# Side-chain changes in a nanobody against a recombinase domain

An arginine sits on a helix among leucines, an isoleucine and a proline, offering a binder both a positive charge and a long stem to pack against. With a nearby strand and an acidic tail, this helix forms the site on our target, a resolvase/invertase-type recombinase catalytic domain-containing protein from Pseudonocardiaceae.

Target sequence: MSNLKPLAYGYLRLSPEIDDGTVRVIELKVKQHAEALGYEFATYFYEDGSGCFSAWNELLTEVQRADAHHVIVPSLDHLTSHPILRLSLLQRAQEAKVEVHELSDE

The binder is a nanobody (VHH) of 118 residues, which starts as: QVQLQESGGGLVQAGGSLRLSCAASGTNVRLYQGGWYRQAPGKEREFVATIERNGDSYYADSVKGRFTISRDNAKNTVYLQMNSLKPEDTAVYYCAVIAKYRGVRIYWGQGTQVTVSS

Here is the predicted structure of the unmutated complex.
């Protein structure tokens, strides 16, 4: 009898300088990390390299819709390099009952 | 869990100084970023200062040149040195840290009162 695993989503911010091969490596690492934590990987949300966070907000909406609680990012710097905004974005995730995980275990 | 211990608030005359401390403790906790926010009565909580893991610091315009944030990574502690205090600095000061304990979370202190009399 199979049990449903908790869902996890990925969030990737694409810089204009990142190549497709690097993106694919990061995507694989994100999915593998979710599986190593015991989650079923759902899908990725992608943010353009601008200063907007529409994809982050859409992701949090989807996570709440799916009754999920896990998002994987490559790093907190990948989410944003802006330290004041980083606190705001993480606070929104925390208020949505979403735990954020980095690829680095250290 | 991560636990925060704040200290250093109190009453001080204008022009005086205070030093706030915020120590994060817990099993295998790692402090990614620390900072201070403040909230005066009837106002929204506002950003004061933050310090990144590498030591880079950022300040609200209203405190630049008067306040200094620093950190001691060995103690997982963040400090806010507040000099040349003004009555406008009167507020409850909250420590806010981003710490890794399995996942990454923001932890908030309970707040410490700073009162600057003229």
């Amino acid at each position: 009898m199979s049990n449903l695993k908790p869902l996890a989503y990925g969030y990737l911010r694409l810089s204009p300088e990142i190549d497709d091969g690097t993106v694919r490596v990061i995507e694989l690492k994100v999915k593998q990390h979710a599986e190593a934590l015991g989650y079923e990987f759902a899908t990725y949300f992608y943010e353009d390299g601008s200063g907007c966070f529409s994809a982050w907000n859409e992701l949090l909406t989807e996570v709440q819709r799916a009754d999920a609680h896990h998002v994987i990012v490559p790093s907190l710097d990948h989410l944003t390099s802006h330290p004041i905004l980083r606190l705001s974005l993480l606070q929104r995730a925390q208020e949505a009952k979403v735990e954020v995980h980095e690829l680095s275990d250290e | 869990q991560v636990q925060l211990q704040e200290s250093g608030g109190g009453l001080v005359q204008a022009g005086g100084s205070l030093r706030l401390s915020c120590a994060a403790s817990g099993t295998n906790v790692r402090l990614y970023q620390g900072g201070w926010y403040r909230q005066a009565p009837g106002k929204e909580r506002e950003f004061v200062a933050t310090i990144e893991r590498n030591g880079d610091s950022y300040y609200a315009d209203s405190v630049k040149g008067r306040f200094t944030i620093s950190r001691d990574n060995a103690k997982n502690t963040v400090y806010l040195q507040m000099n040349s205090l003004k009555p406008e600095d009167t507020a409850v000061y909250y420590c806010a840290v981003i710490a890794k304990y399995r996942g990454v979370r923001i932890y908030w202190g309970q707040g410490t009162q700073v009162t600057v009399s003229s």

Numbering is sequential along each chain and follows no antibody scheme. All structures and effects on binding here are computed, with none measured in the lab. Each candidate is built on the running best, initially the starting design, and compared with it.

## I98→L

Q: The binder's I98, in CDR3, rests against target R86, L87 and L90. What happens when it becomes its isomer, leucine?

A: Predicted affinity is about the same, and I98 stays. Leucine keeps target L87 and L90 but loses R86, while binder R30 lets go of target E106. A similarly sized hydrocarbon seems to cover the two leucines adequately.

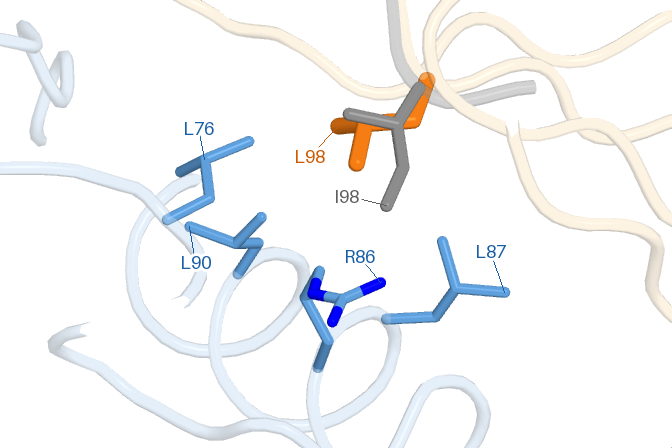
I98→L beside target R86, L87 and L90, with the old side chain in gray, the new one in orange and target residues in blue. The close-ups each come from a single predicted structure, whose polar contacts are dashed; the text counts only contacts that most of the models share.

## G103→L

Q: G103 in CDR3 hydrogen-bonds through its backbone to target E99. How does leucine fare here?

A: The change is predicted to weaken binding and is dropped. Leucine lies against target E99 and H101, without the hydrogen bond. A bulky, oily side chain may be a poor match for these polar neighbours.

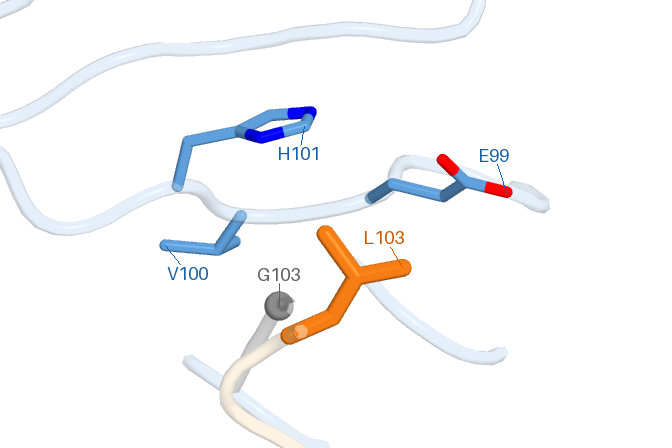
G103→L with target E99, V100 and H101.

## Q33→H and K100→R

Q: Q33 in CDR1 touches target P83 and hydrogen-bonds to its backbone and to R86. K100 in CDR3 bonds to the backbone of target S104 and touches D105. What do histidine at 33 and arginine at 100 do?

A: Predicted affinity is far lower, so neither is kept. The binder cannot be placed reliably, leaving no contacts to interpret, and either change could be responsible.

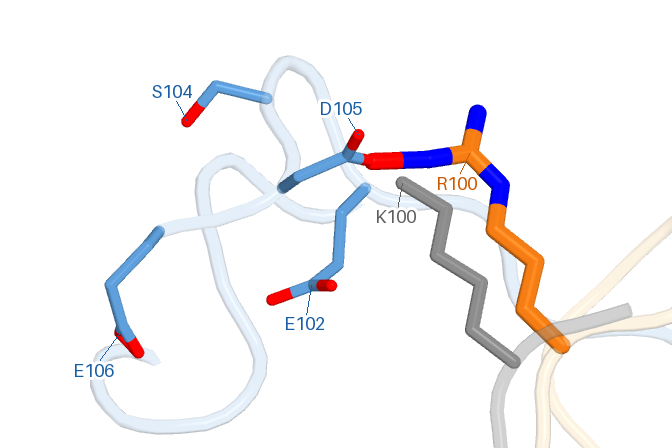
K100→R with target E102, S104, D105 and E106.

## Y32→W and V104→E

Q: Y32 in CDR1 leans on target L76 and R86. V104 in CDR3 contacts target L76 and E102 and pairs backbone to backbone with V100. What if they become tryptophan and glutamate?

A: The pair is predicted to weaken binding and is set aside. Both positions keep those contacts, and target E102 gains a hydrogen bond from binder W32 and a salt bridge from binder R53. However, the new glutamate lies close to that same acid, and binder G103 loses its bond to target E99. Charge repulsion is a plausible cost, though the tryptophan may also contribute.

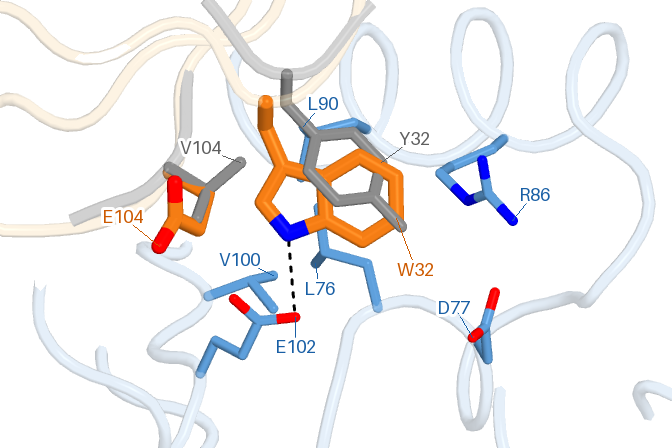
V104→E and Y32→W with target L76, R86, V100 and E102.

## R105→N

Q: R105 in CDR3 only grazes target Q94. Does asparagine make a difference?

A: Predicted affinity is higher, and this candidate becomes the running best. The asparagine merely brushes target V98 and E99. Binder I106 gains packing against target Q94, while binder K100 loses its packing on target D105. The loop may settle differently, but the contacts offer no clear explanation.

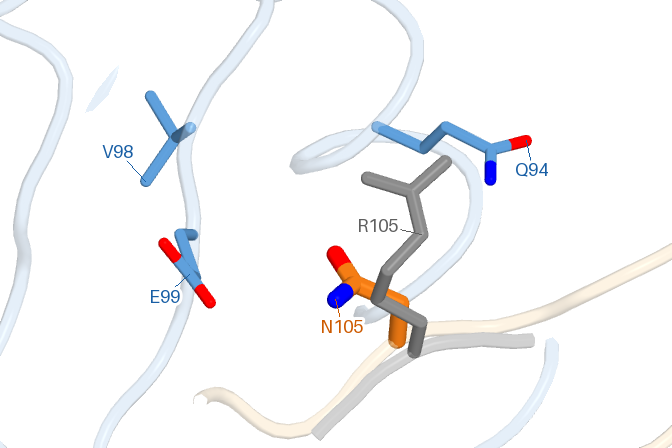
R105→N with target Q94, V98 and E99.

## Q33→M

Q: The binder's Q33 hydrogen-bonds to target R86 and the backbone of P83. What follows from methionine, which is similar in length but nonpolar?

A: This single change is predicted to weaken binding greatly, and Q33 stays. No dependable bound arrangement emerges. Glutamine's amide can both donate and accept hydrogen bonds, and methionine probably fails because it cannot fill that double role. The loss of glutamine could also account for the earlier result with Q33→H.

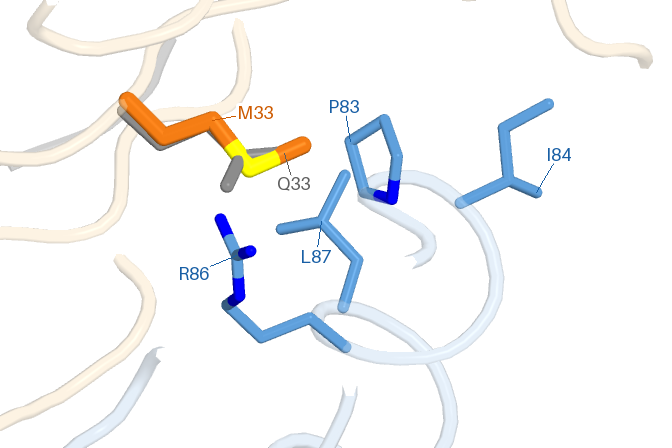
Q33→M with target P83, I84, R86 and L87.

## T50→D and N105→D

Q: In the running best, T50 in CDR2 lightly touches target P83, I84 and L87, and binder N105 skims target V98 and E99. What happens with aspartate at both positions?

A: Predicted affinity is lower, and the running best stands. Binder D105 gains a hydrogen bond to target Q94, but binder D50 makes little contact, and binder Q33 no longer packs against target P83. A charge beside the nonpolar P83 and L87 of the target may be costly, although the two changes are not separated.

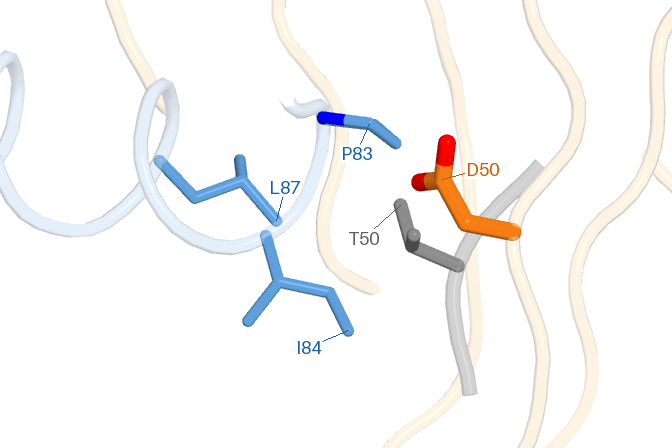
T50→D with target P83, I84 and L87.

## K100→T and V104→F

Q: The binder's K100 now only brushes target S104, D105 and E106, while its V104 contacts target L76 and E102 and bonds to V100. How do threonine at 100 and phenylalanine at 104 compare?

A: Together they are predicted to weaken binding, and both are discarded. Threonine makes no lasting contact. Phenylalanine keeps valine's partners, but binder G103 loses its bond to target E99. Removing a positive charge near the acidic tail could matter, as could fitting a large ring beside the strand.

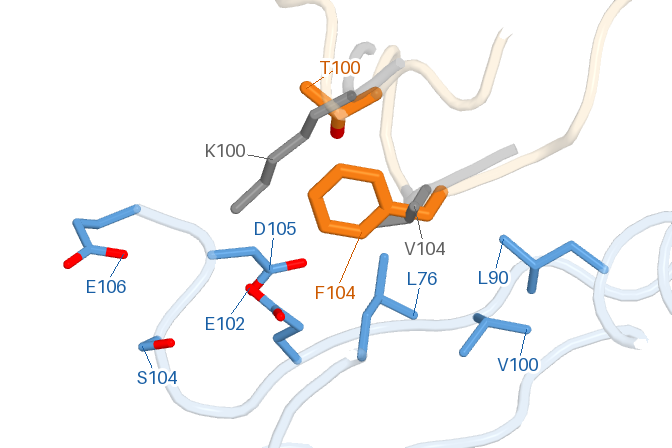
V104→F and K100→T with target L76, V100, E102 and D105.

## N105→R and I106→V

Q: The binder's N105 sits loosely by target V98 and E99. Its CDR3 neighbour I106 contacts target L87, L90, Q91 and Q94, with a backbone hydrogen bond to Q94. What comes of restoring arginine at 105 and shortening 106 to valine?

A: The pair is predicted to strengthen binding and is carried forward. Valine keeps target L87, L90 and the bond to Q94, and arginine now packs against Q94. Binder T50 and K100 regain packing, and binder R53 forms a salt bridge with target E106.

This candidate differs from the start only by I106→V, so valine accounts for the gain over that design. The smaller side chain may let its neighbours settle closer to the target.

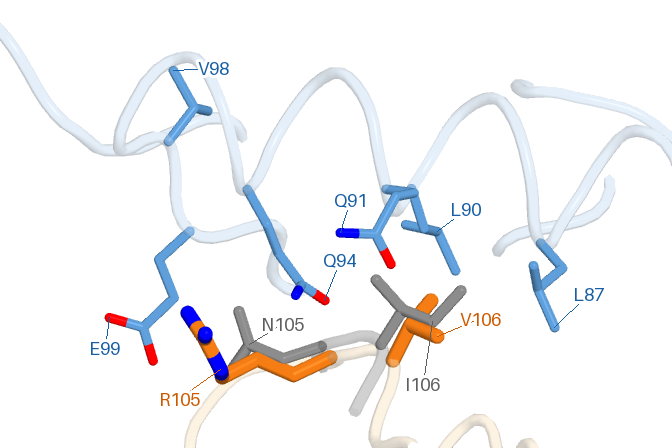
I106→V and N105→R with target L87, L90, Q91 and Q94.

## G103→P and V106→Y

Q: The binder's G103 bonds to target E99, and its V106 lies on target L87 and L90 while bonding to Q94. What is the effect of proline at 103 with tyrosine at 106?

A: Predicted affinity is much lower, and the candidate is rejected. With no trustworthy model of the complex, any reason is conjecture. Proline restricts the backbone and removes its amide hydrogen, while tyrosine may be too large for the space against the helix.

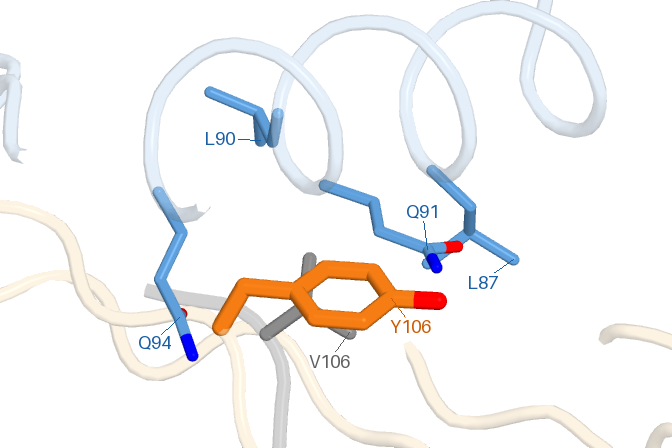
V106→Y with target L87, L90, Q91 and Q94.

## G55→D and G103→S

Q: G55 in CDR2 has no regular target partner, and binder G103 has its backbone bond to target E99. What if they become aspartate and serine?

A: Predicted affinity hardly moves, so the running best is unchanged. The aspartate finds no partner either. Serine gives up the bond and lightly touches target E99, V100 and H101, which suggests that this bond is dispensable.

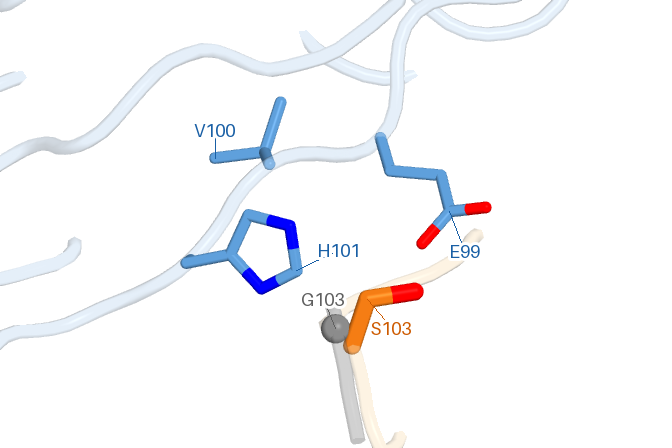
G103→S with target E99, V100 and H101.

## G103→S

Q: What does serine do alone in place of the binder's G103, the partner of target E99?

A: Predicted affinity is again level, and the change is not adopted. Serine grazes the same strand residues, while binder R53 loses its salt bridge to target E106 and binder K100 its packing on target D105. The position appears to accept a small polar side chain more readily than leucine.

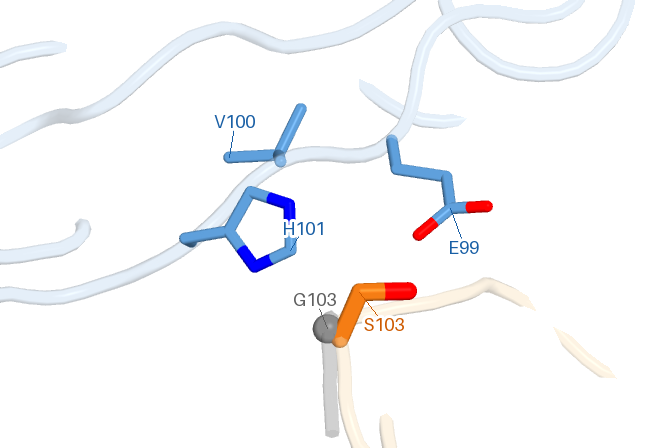
G103→S beside target E99, V100 and H101.

## Y101→T and G103→S

Q: Y101 in CDR3 makes only glancing contact with target E99, to which binder G103 bonds. How does threonine at 101 combine with serine at 103?

A: Predicted affinity is higher, and both changes enter the running best. Threonine has no steady contact, but serine now packs against target H101. Since serine alone is neutral, the gain points to Y101→T, at least in serine's company. Removing the ring may help the loop lie against the strand.

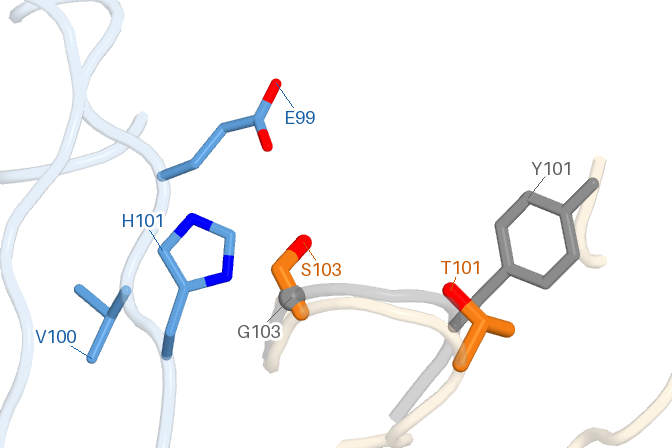
G103→S and Y101→T with target E99, V100 and H101.

## S57→T and R102→G

Q: S57 in CDR2 makes no consistent target contact, whereas R102 in CDR3 hydrogen-bonds to target Y39. What happens with threonine at 57 and glycine at 102?

A: Binding is predicted to stay much the same, and neither change is kept. Neither new residue engages the target, and binder R30 loses its bond to the backbone of target E106. The bond to target Y39 probably adds little.

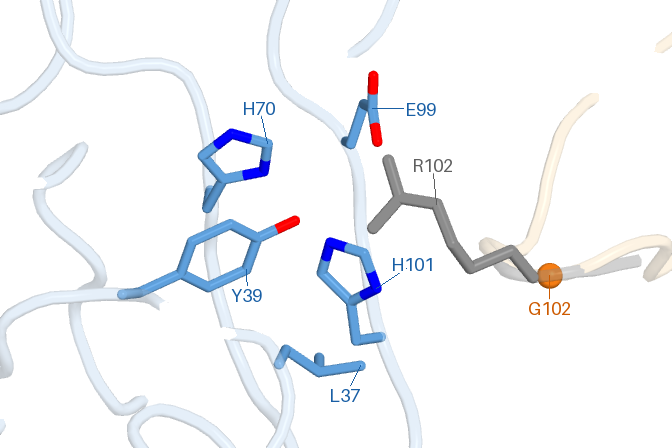
R102→G with target L37, Y39, E99 and H101.

## Y32→H

Q: The binder's Y32 rests on target L76 and R86. How does the smaller ring of histidine do?

A: Predicted affinity is essentially unchanged, so Y32 remains. Histidine holds both contacts, although binder R30 parts from target E106. A ring against these two target residues seems sufficient, without tyrosine's hydroxyl.

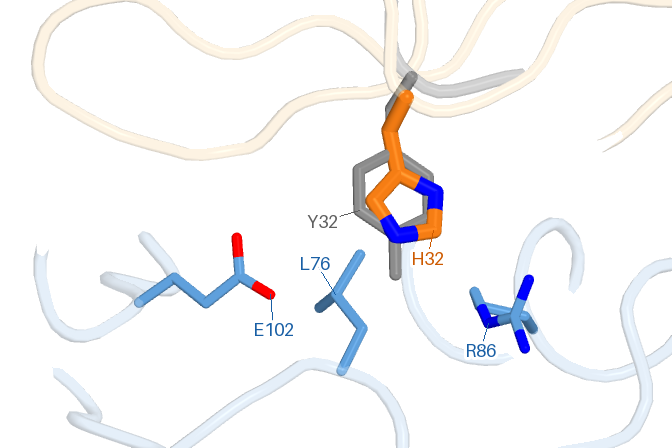
Y32→H with target L76, R86 and E102.

## I98→V and V104→L

Q: The binder's I98 contacts target R86, L87 and L90, and its V104 touches target L76 and pairs with the backbone of V100. What results from valine at 98 and leucine at 104?

A: These changes are predicted to weaken binding sharply and are dropped. Valine loses target R86, while leucine keeps the old contacts and adds target E102. Binder R30 and R53 both lose their bonds to target E106.

I98→L also gives up target R86, without a penalty, so that loss alone is an unlikely cause. Shrinking one side chain while enlarging the other may shift how the binder sits, but neither can be singled out.

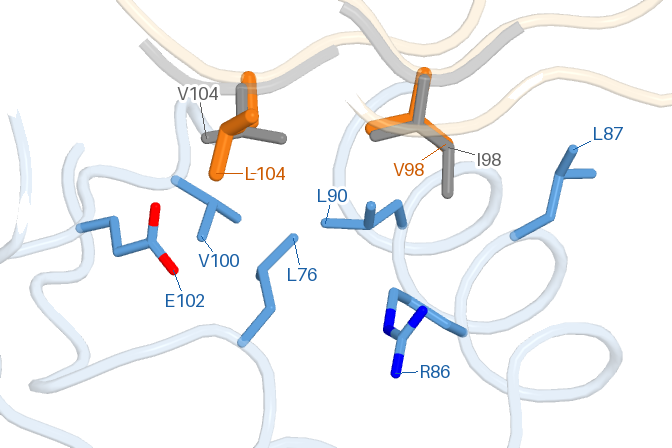
V104→L and I98→V with target L76, R86, L87, L90 and V100.

## The resulting design

The best design overall is the candidate that adds Y101→T and G103→S to I106→V. Its predicted affinity is far higher than that of the start, and its interface is modelled with confidence.

Final sequence: QVQLQESGGGLVQAGGSLRLSCAASGTNVRLYQGGWYRQAPGKEREFVATIERNGDSYYADSVKGRFTISRDNAKNTVYLQMNSLKPEDTAVYYCAVIAKTRSVRVYWGQGTQVTVSS

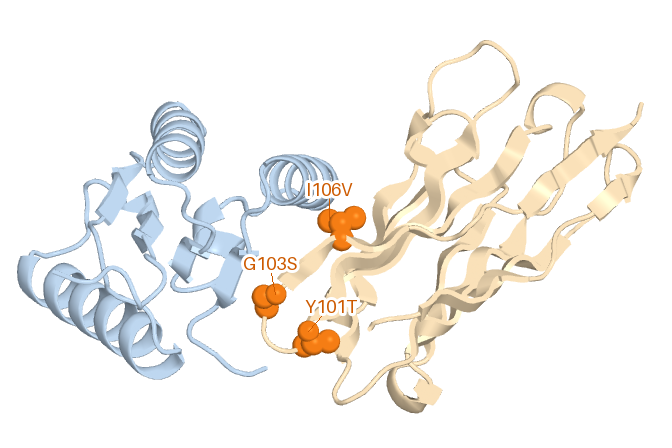
The whole final complex, with the target in pale blue, the binder in pale orange and the side chains changed by Y101→T, G103→S and I106→V as orange spheres.

## What this target wants from a binder

Around target P83 and R86, the predictions favor specific polar partners. Binder Q33 hydrogen-bonds to both, and both candidates that replace it have far lower predicted affinity. Binder E52 adds a salt bridge to target R86, and either tyrosine or histidine at binder position 32 can pack against that arginine.

Over target L87 and L90, they favor aliphatic side chains of moderate size: isoleucine or leucine at binder position 98, and valine at 106. The binder's Y37, F47, Y58 and W108 also contact this helix, though they, like E52, are untested.

Along the target strand, they favor valine at binder position 104, whose backbone pairs with target V100, together with serine at 103 and threonine at 101. Binder R30, R53 and K100 supply positive charge near the acidic tail, although their individual contacts come and go.

The predictions argue most directly against methionine at binder position 33 and leucine at 103. Paired changes also suggest, less firmly, avoiding acids at 50 and 104, larger side chains at 104 and 106, a shorter one at 98, and proline at 103.